Q: How does this minibinder sit on its target, the mRNA interferase HigB from Morganellaceae?

Target: MHVISKDPFEKAARDFPNDADAIIAMYKQLKEKDFENPAELRNQFPSLDNFKYRNKWWVIDIGGQNLRMIAYIHFVNKRLYVKHIATHAEYDKLTKQYRETKE

Starting design: QSLKEIIEDFRIPMRLDLEVMDGLIKRLKNAESPEEAREVLESIRELLELMIELVKENLEAIEKKIEELEQ

Structure prediction before any mutation:
């Protein structure tokens, strides 16, 4: 898929060195092939789940569940826009913020 | 494909592309080395290519919808 952009992955790898290999592996796996629908993406990333408060937003765990990627995914155009790469604590804060500002 | 879905497929990805571009421009302004600046410019070039592709895809969808409405 078109992963837009690699910058969040590079920043996260610097910020979380112990998770860097898993972060870079996810970027490469997302970039290497196209996924036609959520079922195909879930076959590759079993942790795939909807992000409840935004339409077409998805969540995938990185590595041992220390980090979570929140992304907007348009499967037809094969575009994945990285919104956040967050710790569990940051994810909880973001979820609350998006719930309170629903769109 | 409904009209609402066509509008969402048009507007939302274009807005997201511009948001990513704004971030890349900020990173370019704050680049600490010529090597970092070159990497950011390469990322901007890639995004511009994807934006061109998105506009073409959106144009095709609009043309198809116009043809449907002419019947």
């Amino acid at each position: 898929m078109h992963v837009i952009s690699k910058d969040p992955f590079e920043k996260a790898a610097r910020d979380f060195p112990n998770d860097a290999d898993a972060i870079i592996a996810m970027y490469k796996q997302l970039k290497e092939k196209d996924f036609e629908n959520p079922a195909e993406l879930r076959n590759q990333f079993p942790s795939l789940d909807n992000f409840k408060y935004r339409n077409k937003w998805w969540v995938i765990d990185i590595g041992g569940q220390n980090l979570r990627m929140i992304a907007y995914i348009h499967f037809v155009n094969k575009r994945l826009y990285v919104k956040h790469i967050a710790t569990h604590a940051e994810y909880d804060k973001l979820t609350k913020q998006y719930r309170e500002t629903k769109e | 494909q409904s009209l609402k879905e066509i509008i969402e497929d048009f507007r939302i990805p274009m807005r997201l592309d511009l948001e990513v571009m704004d971030g890349l421009i900020k990173r370019l302004k704050n680049a600490e080395s010529p090597e970092e600046a070159r990497e950011v410019l390469e990322s901007i070039r890639e995004l511009l290519e994807l934006m061109i592709e998105l506009v073409k895809e959106n144009l095709e969808a609009i043309e198809k919808k116009i043809e449907e409405l002419e019947q």

A: The binder's first helix lays Ile12, Pro13, Leu16, Asp17 and Val20 across target Tyr72, Tyr81 and Ile4. Its Asp9, Glu19 and Arg27 form salt bridges with target Lys56, Lys83 and Asp7, respectively. From the second helix, Leu50, Leu54 and Glu57 meet target Arg79. All structures here are computed models, and all binding outcomes are predictions, not measurements.

Q: What comes of changing binder valine 20 to leucine and leucine 24 to asparagine?

A: The variant is predicted to bind far worse. Leu20 still rests on target Ile4 and adds Tyr81, but Asn24 loses a faint contact with target Asp7, and binder Arg27 stops packing there. Either substitution could be responsible.

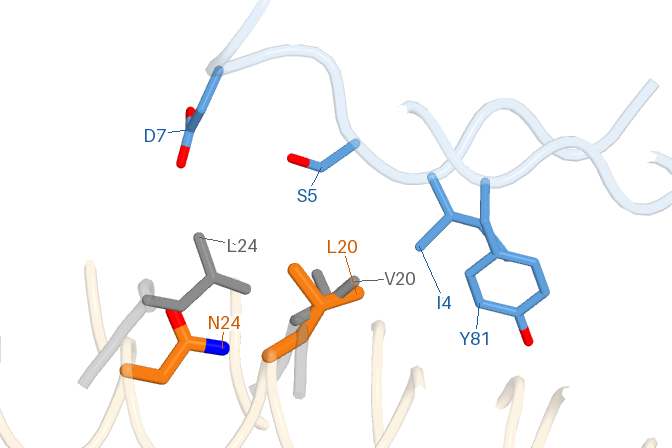
Valine 20 to leucine and leucine 24 to asparagine, with old side chains gray, new ones orange, and target Ile4, Ser5, Asp7 and Tyr81 blue. In every panel, a dashed line is a polar contact in that particular model; some don't hold up in repeat predictions, and the text doesn't count them.

Q: And aspartate 17 to valine with leucine 50 to glycine?

A: The modelled interaction gets weaker. Val17 lies against target Tyr81 without aspartate's hydrogen bond. Glycine, lacking a side chain, gives up Leu50's packing on target His2 and Ile4, and binder Val20 also leaves Ile4. New contacts elsewhere apparently don't compensate.

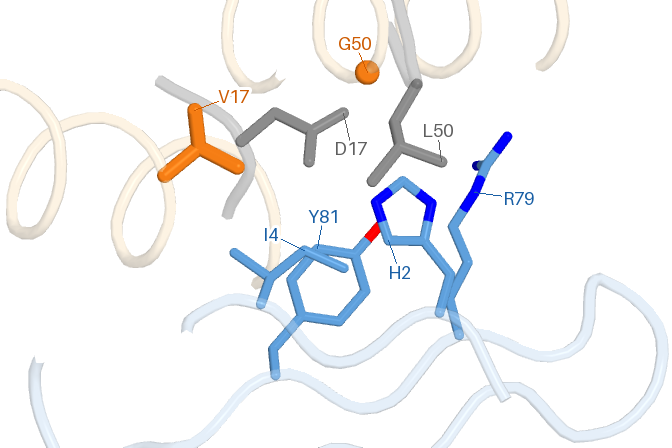
Aspartate 17 to valine and leucine 50 to glycine, with target His2, Ile4, Arg79 and Tyr81.

Q: What about valine 20 to threonine with glutamate 57 to histidine?

A: Predicted binding is about the same, so the start remains the running best. Threonine, shaped like valine, still meets target Ile4. His57 trades the salt bridge to target Arg79 for a hydrogen bond and packing with Asn77, while binder Asp17 picks up Arg79.

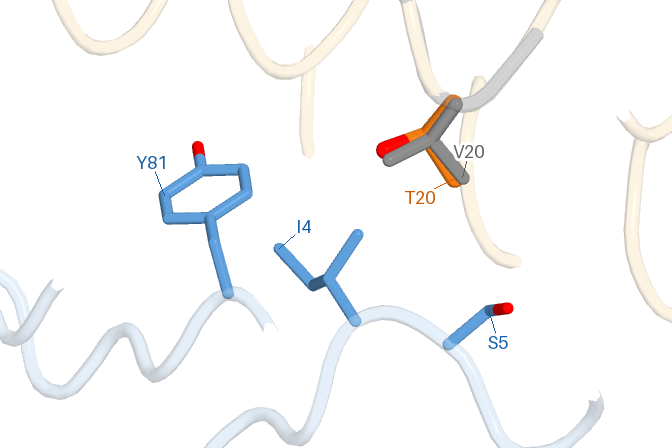
Valine 20 to threonine, beside target Ile4, Ser5 and Tyr81.

Q: How does proline 13 to tyrosine fare?

A: It is predicted to impair binding. Where proline's backbone hydrogen-bonds to target Tyr81, tyrosine spreads over His74, Asn77, Arg79 and Tyr81. However, binder Asp9 loses target Lys56 and His74, suggesting that the rigid ring displaces a useful neighbor.

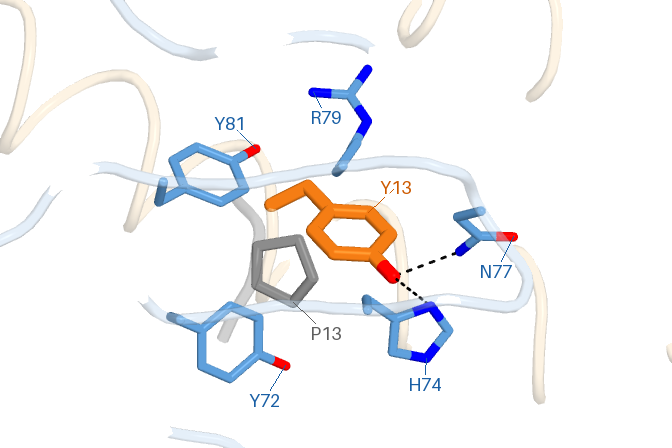
Proline 13 to tyrosine, among target Tyr72, His74, Asn77, Arg79 and Tyr81.

Q: And leucine 16 to arginine?

A: The calculation strongly disfavors it. Leu16 nestles against target Tyr72 and Tyr81, whereas the variant cannot be placed reliably. That aromatic patch probably accommodates a long, charged side chain poorly.

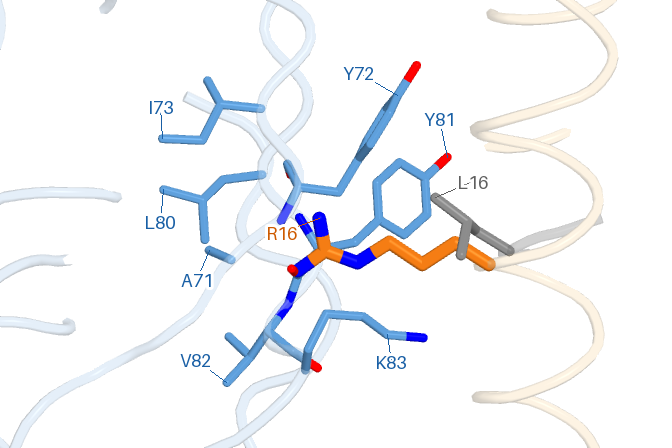
Leucine 16 to arginine, overlaid on the earlier design's pose near target Tyr72, Tyr81 and Lys83.

Q: What does leucine 54 to aspartate do?

A: It is predicted to diminish binding. A salt bridge replaces packing against target Arg79, and binder Asp9 stops packing on target His74. The new charge pair may not repay the lost nonpolar contact.

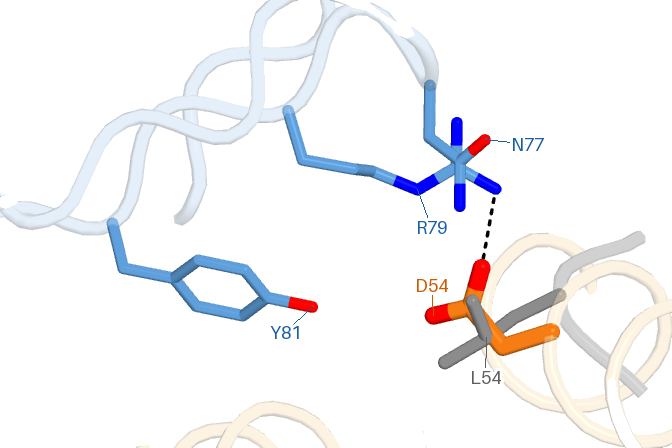
Leucine 54 to aspartate, near target Asn77, Arg79 and Tyr81.

Q: How about leucine 16 to glutamine with aspartate 17 to phenylalanine?

A: This variant is predicted to bind much worse. Both original residues lean on target Tyr81, but the new arrangement is too uncertain to read. A polar residue at 16 is a plausible cause, though Phe17 may contribute.

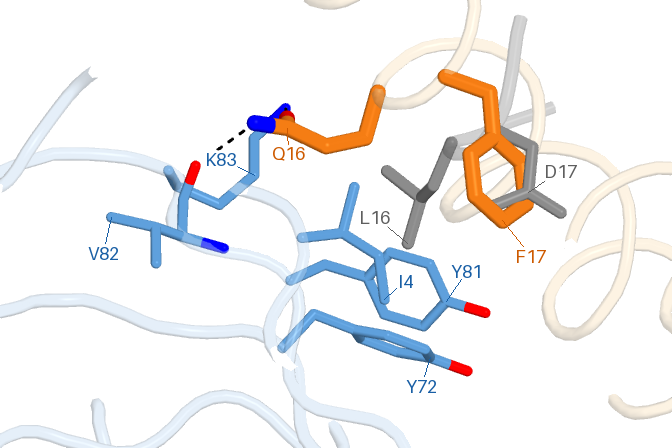
Leucine 16 to glutamine and aspartate 17 to phenylalanine, with target Ile4, Tyr72 and Tyr81.

Q: And leucine 16 to alanine with glutamate 57 to aspartate?

A: The modelled interaction gets far weaker, and no dependable placement emerges. Both side chains shorten, so Ala16 may fall short of the target tyrosines, and Asp57 of target Arg79.

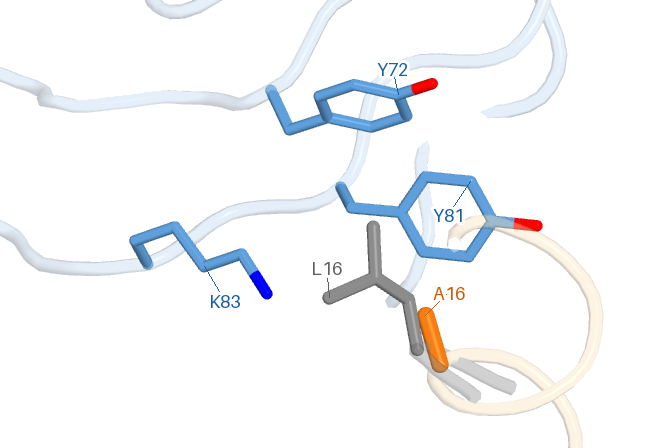
Leucine 16 to alanine, facing target Tyr72, Tyr81 and Lys83.

Q: What happens with glutamate 57 to arginine?

A: Predicted binding hardly changes, and the substitution is not kept. Arg57 gives up the salt bridge to target Arg79 and hydrogen-bonds to Asn77. Binder Asp17 again pairs with Arg79, perhaps offsetting the loss.

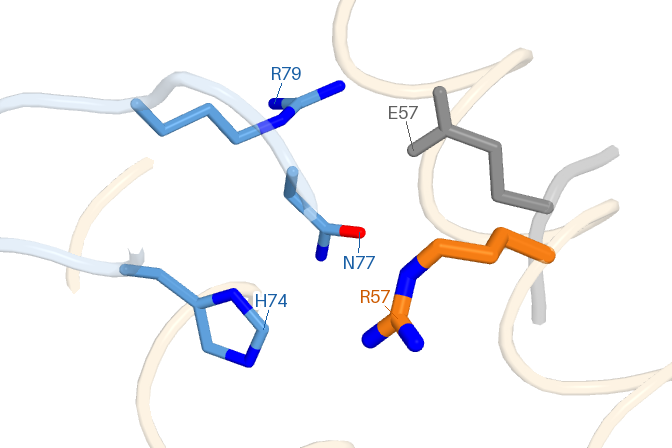
Glutamate 57 to arginine, near target His74, Asn77 and Arg79.

Q: What about aspartate 17 to serine with leucine 24 to lysine?

A: The pair is predicted to boost binding and becomes the running best. Lys24 forms a salt bridge with target Asp7, which leucine only grazes, while Ser17 largely lets go of target Tyr81. The added charge pair may help, but neither substitution is seen alone.

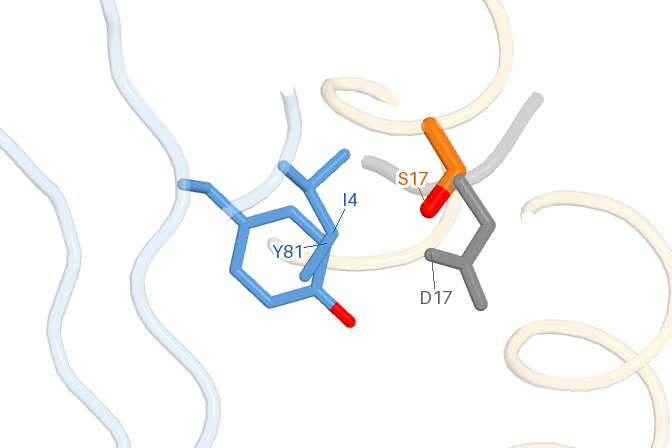
Aspartate 17 to serine, beside target Ile4 and Tyr81.

Q: From there, how do lysine 24 to leucine and arginine 27 to tyrosine fare?

A: They are predicted to impair binding severely. Tyr27 still lies against target Asp7, but neither position now forms a salt bridge with it. That acidic residue seems to need a positive partner.

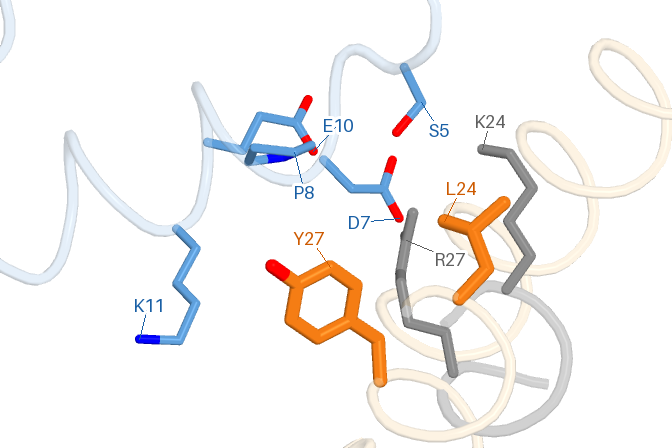
Lysine 24 to leucine and arginine 27 to tyrosine, around target Ser5, Asp7 and Lys11.

Q: And glutamate 8 to methionine with lysine 24 to tyrosine?

A: The calculation favors this variant, making it the running best. Glu8 only skims target Tyr72, whereas Met8 packs against target Glu103, and binder Ile12 gains target Trp57. Tyr24 gives up the salt bridge and merely brushes target Ser5 and Asp7. The added packing may outweigh that loss, though the contributions cannot be separated.

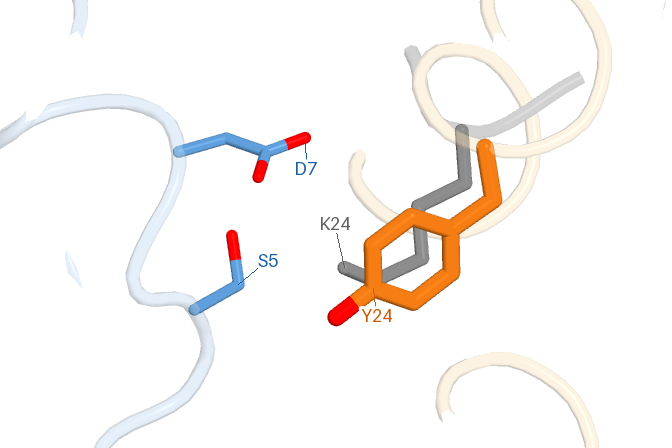
Lysine 24 to tyrosine, next to target Ser5 and Asp7.

Q: What follows from glutamate 36 to aspartate with leucine 47 to histidine?

A: The variant is predicted to bind worse. Before and after, position 36 makes no lasting target contact and position 47 only grazes target Ile4. The contacts don't explain this result.

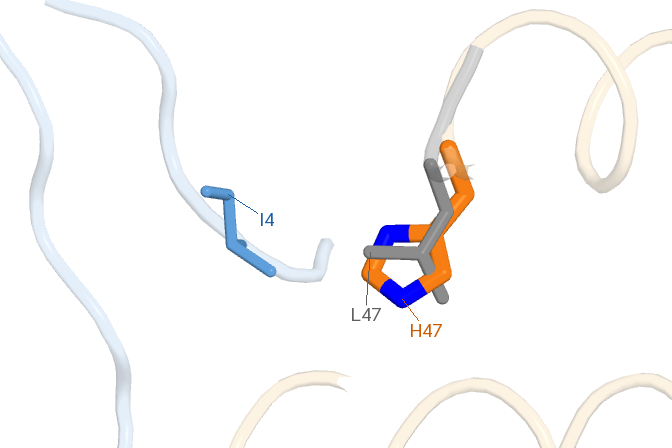
Leucine 47 to histidine, near target Ile4.

Q: How about arginine 11 to tyrosine with tyrosine 24 to serine?

A: The modelled interaction weakens. Position 11 loses its light touch on target Glu103, and binder Met8 stops packing there. Ser24, like tyrosine, scarcely reaches target Asp7. These modest shifts leave the cause uncertain.

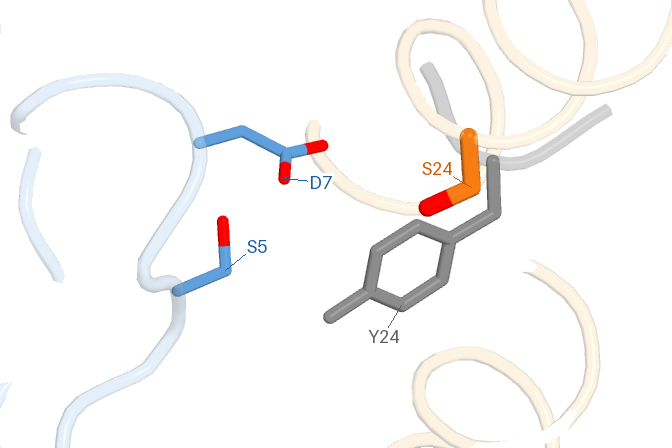
Tyrosine 24 to serine, beside target Ser5 and Asp7.

Q: And methionine 8 to histidine with isoleucine 12 to tyrosine?

A: Together they are predicted to diminish binding greatly. Tyr12 keeps target Trp57 and Tyr72 and adds a hydrogen bond to Trp57, but neither new residue packs against target Glu103, and binder Leu16 loses Trp57. Polar rings may fit here less well than aliphatic chains.

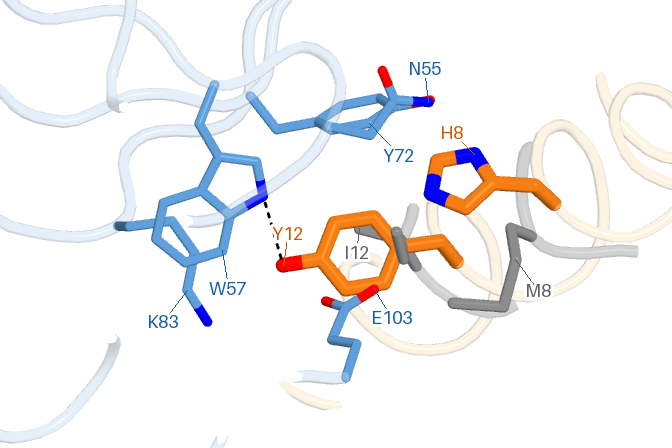
Methionine 8 to histidine and isoleucine 12 to tyrosine, with target Asn55, Trp57, Tyr72 and Glu103.

Q: What does proline 13 to methionine do?

A: It is predicted to improve binding and is carried into the running best. Proline rests on target Tyr72 and Tyr81; methionine also reaches His74, Asn77 and Arg79. Binder Asp9 strengthens its modelled hold on His74, though some packing on target Trp57 and Glu103 goes. Unlike tyrosine, flexible methionine seems to fill this space without dislodging Asp9, and it generally suits a helix better than proline.

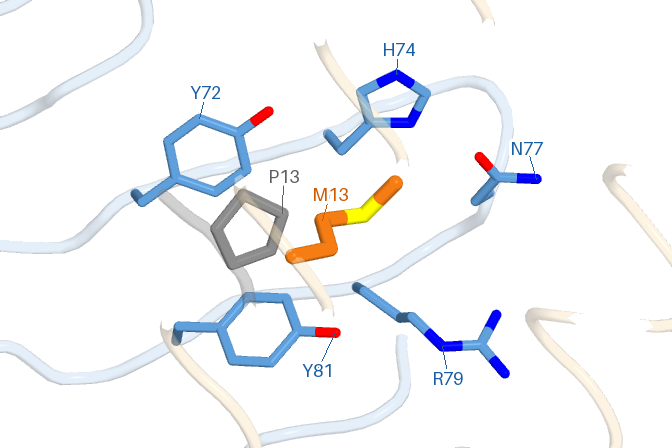
Proline 13 to methionine, among target Tyr72, His74, Asn77, Arg79 and Tyr81.

Q: And glutamate 5 to arginine?

A: It is disfavored by the calculation. Glu5 forms a salt bridge with target Lys56, while arginine puts a positive charge beside that lysine, probably turning attraction into repulsion.

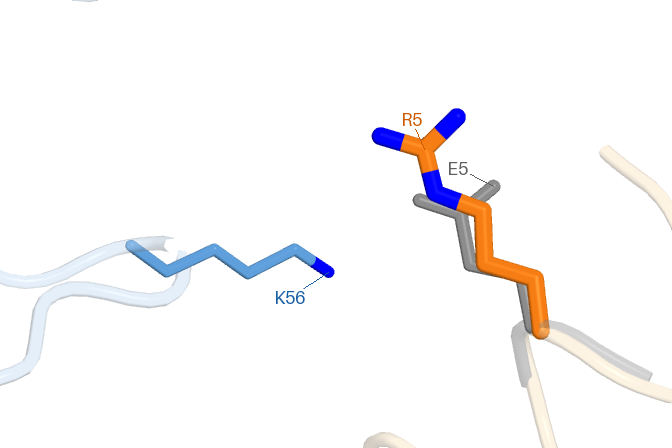
Glutamate 5 to arginine, next to target Lys56.

Q: What about serine 17 to leucine with glutamate 57 to tyrosine?

A: The variant is predicted to bind far worse. Leu17 gains packing on target Ile4 and Tyr81, and Tyr57 on target Val76 and Asn77. However, Glu57's polar bonds to Asn77 and Arg79 vanish, and binder Met13 slips off both. The bulkier pair may disturb the surrounding fit.

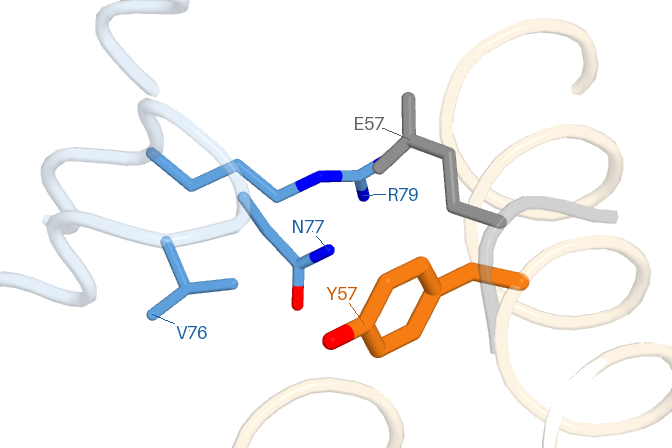
Glutamate 57 to tyrosine, near target Val76, Asn77 and Arg79.

Q: Which design is best overall?

A: It is the one with Met8, Met13, Ser17 and Tyr24, predicted to bind far better than the start through a confidently modelled interface.

Final design: QSLKEIIMDFRIMMRLSLEVMDGYIKRLKNAESPEEAREVLESIRELLELMIELVKENLEAIEKKIEELEQ

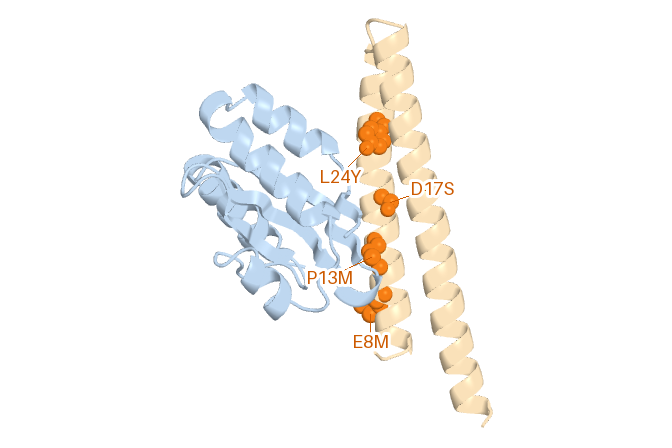
The final complex, with the target pale blue, the binder pale orange, and side chains that differ from the start as orange spheres.

Q: What does this target want from a binder?

A: The predictions favor a nonpolar center: binder Ile12, a flexible Met13 and especially Leu16 over the patch formed by target Tyr72 and Tyr81. Beside it, a compact residue at 20 and Leu50 cover target Ile4, and Leu54 lies along target Arg79.

Around that center they favor complementary charges: binder Glu5 and Asp9 for target Lys56, binder Glu19 for target Lys83, and binder Arg27 for target Asp7. Position 57 tolerates other hydrogen-bonding residues, at least when binder Asp17 can take over Arg79.

They disfavor polar or small residues at 16, tyrosine at 13, aspartate at 54, arginine at 5, and leaving target Asp7 without a positive partner, though some of that evidence comes from paired substitutions. Added contacts tend not to improve predicted binding when they displace existing ones.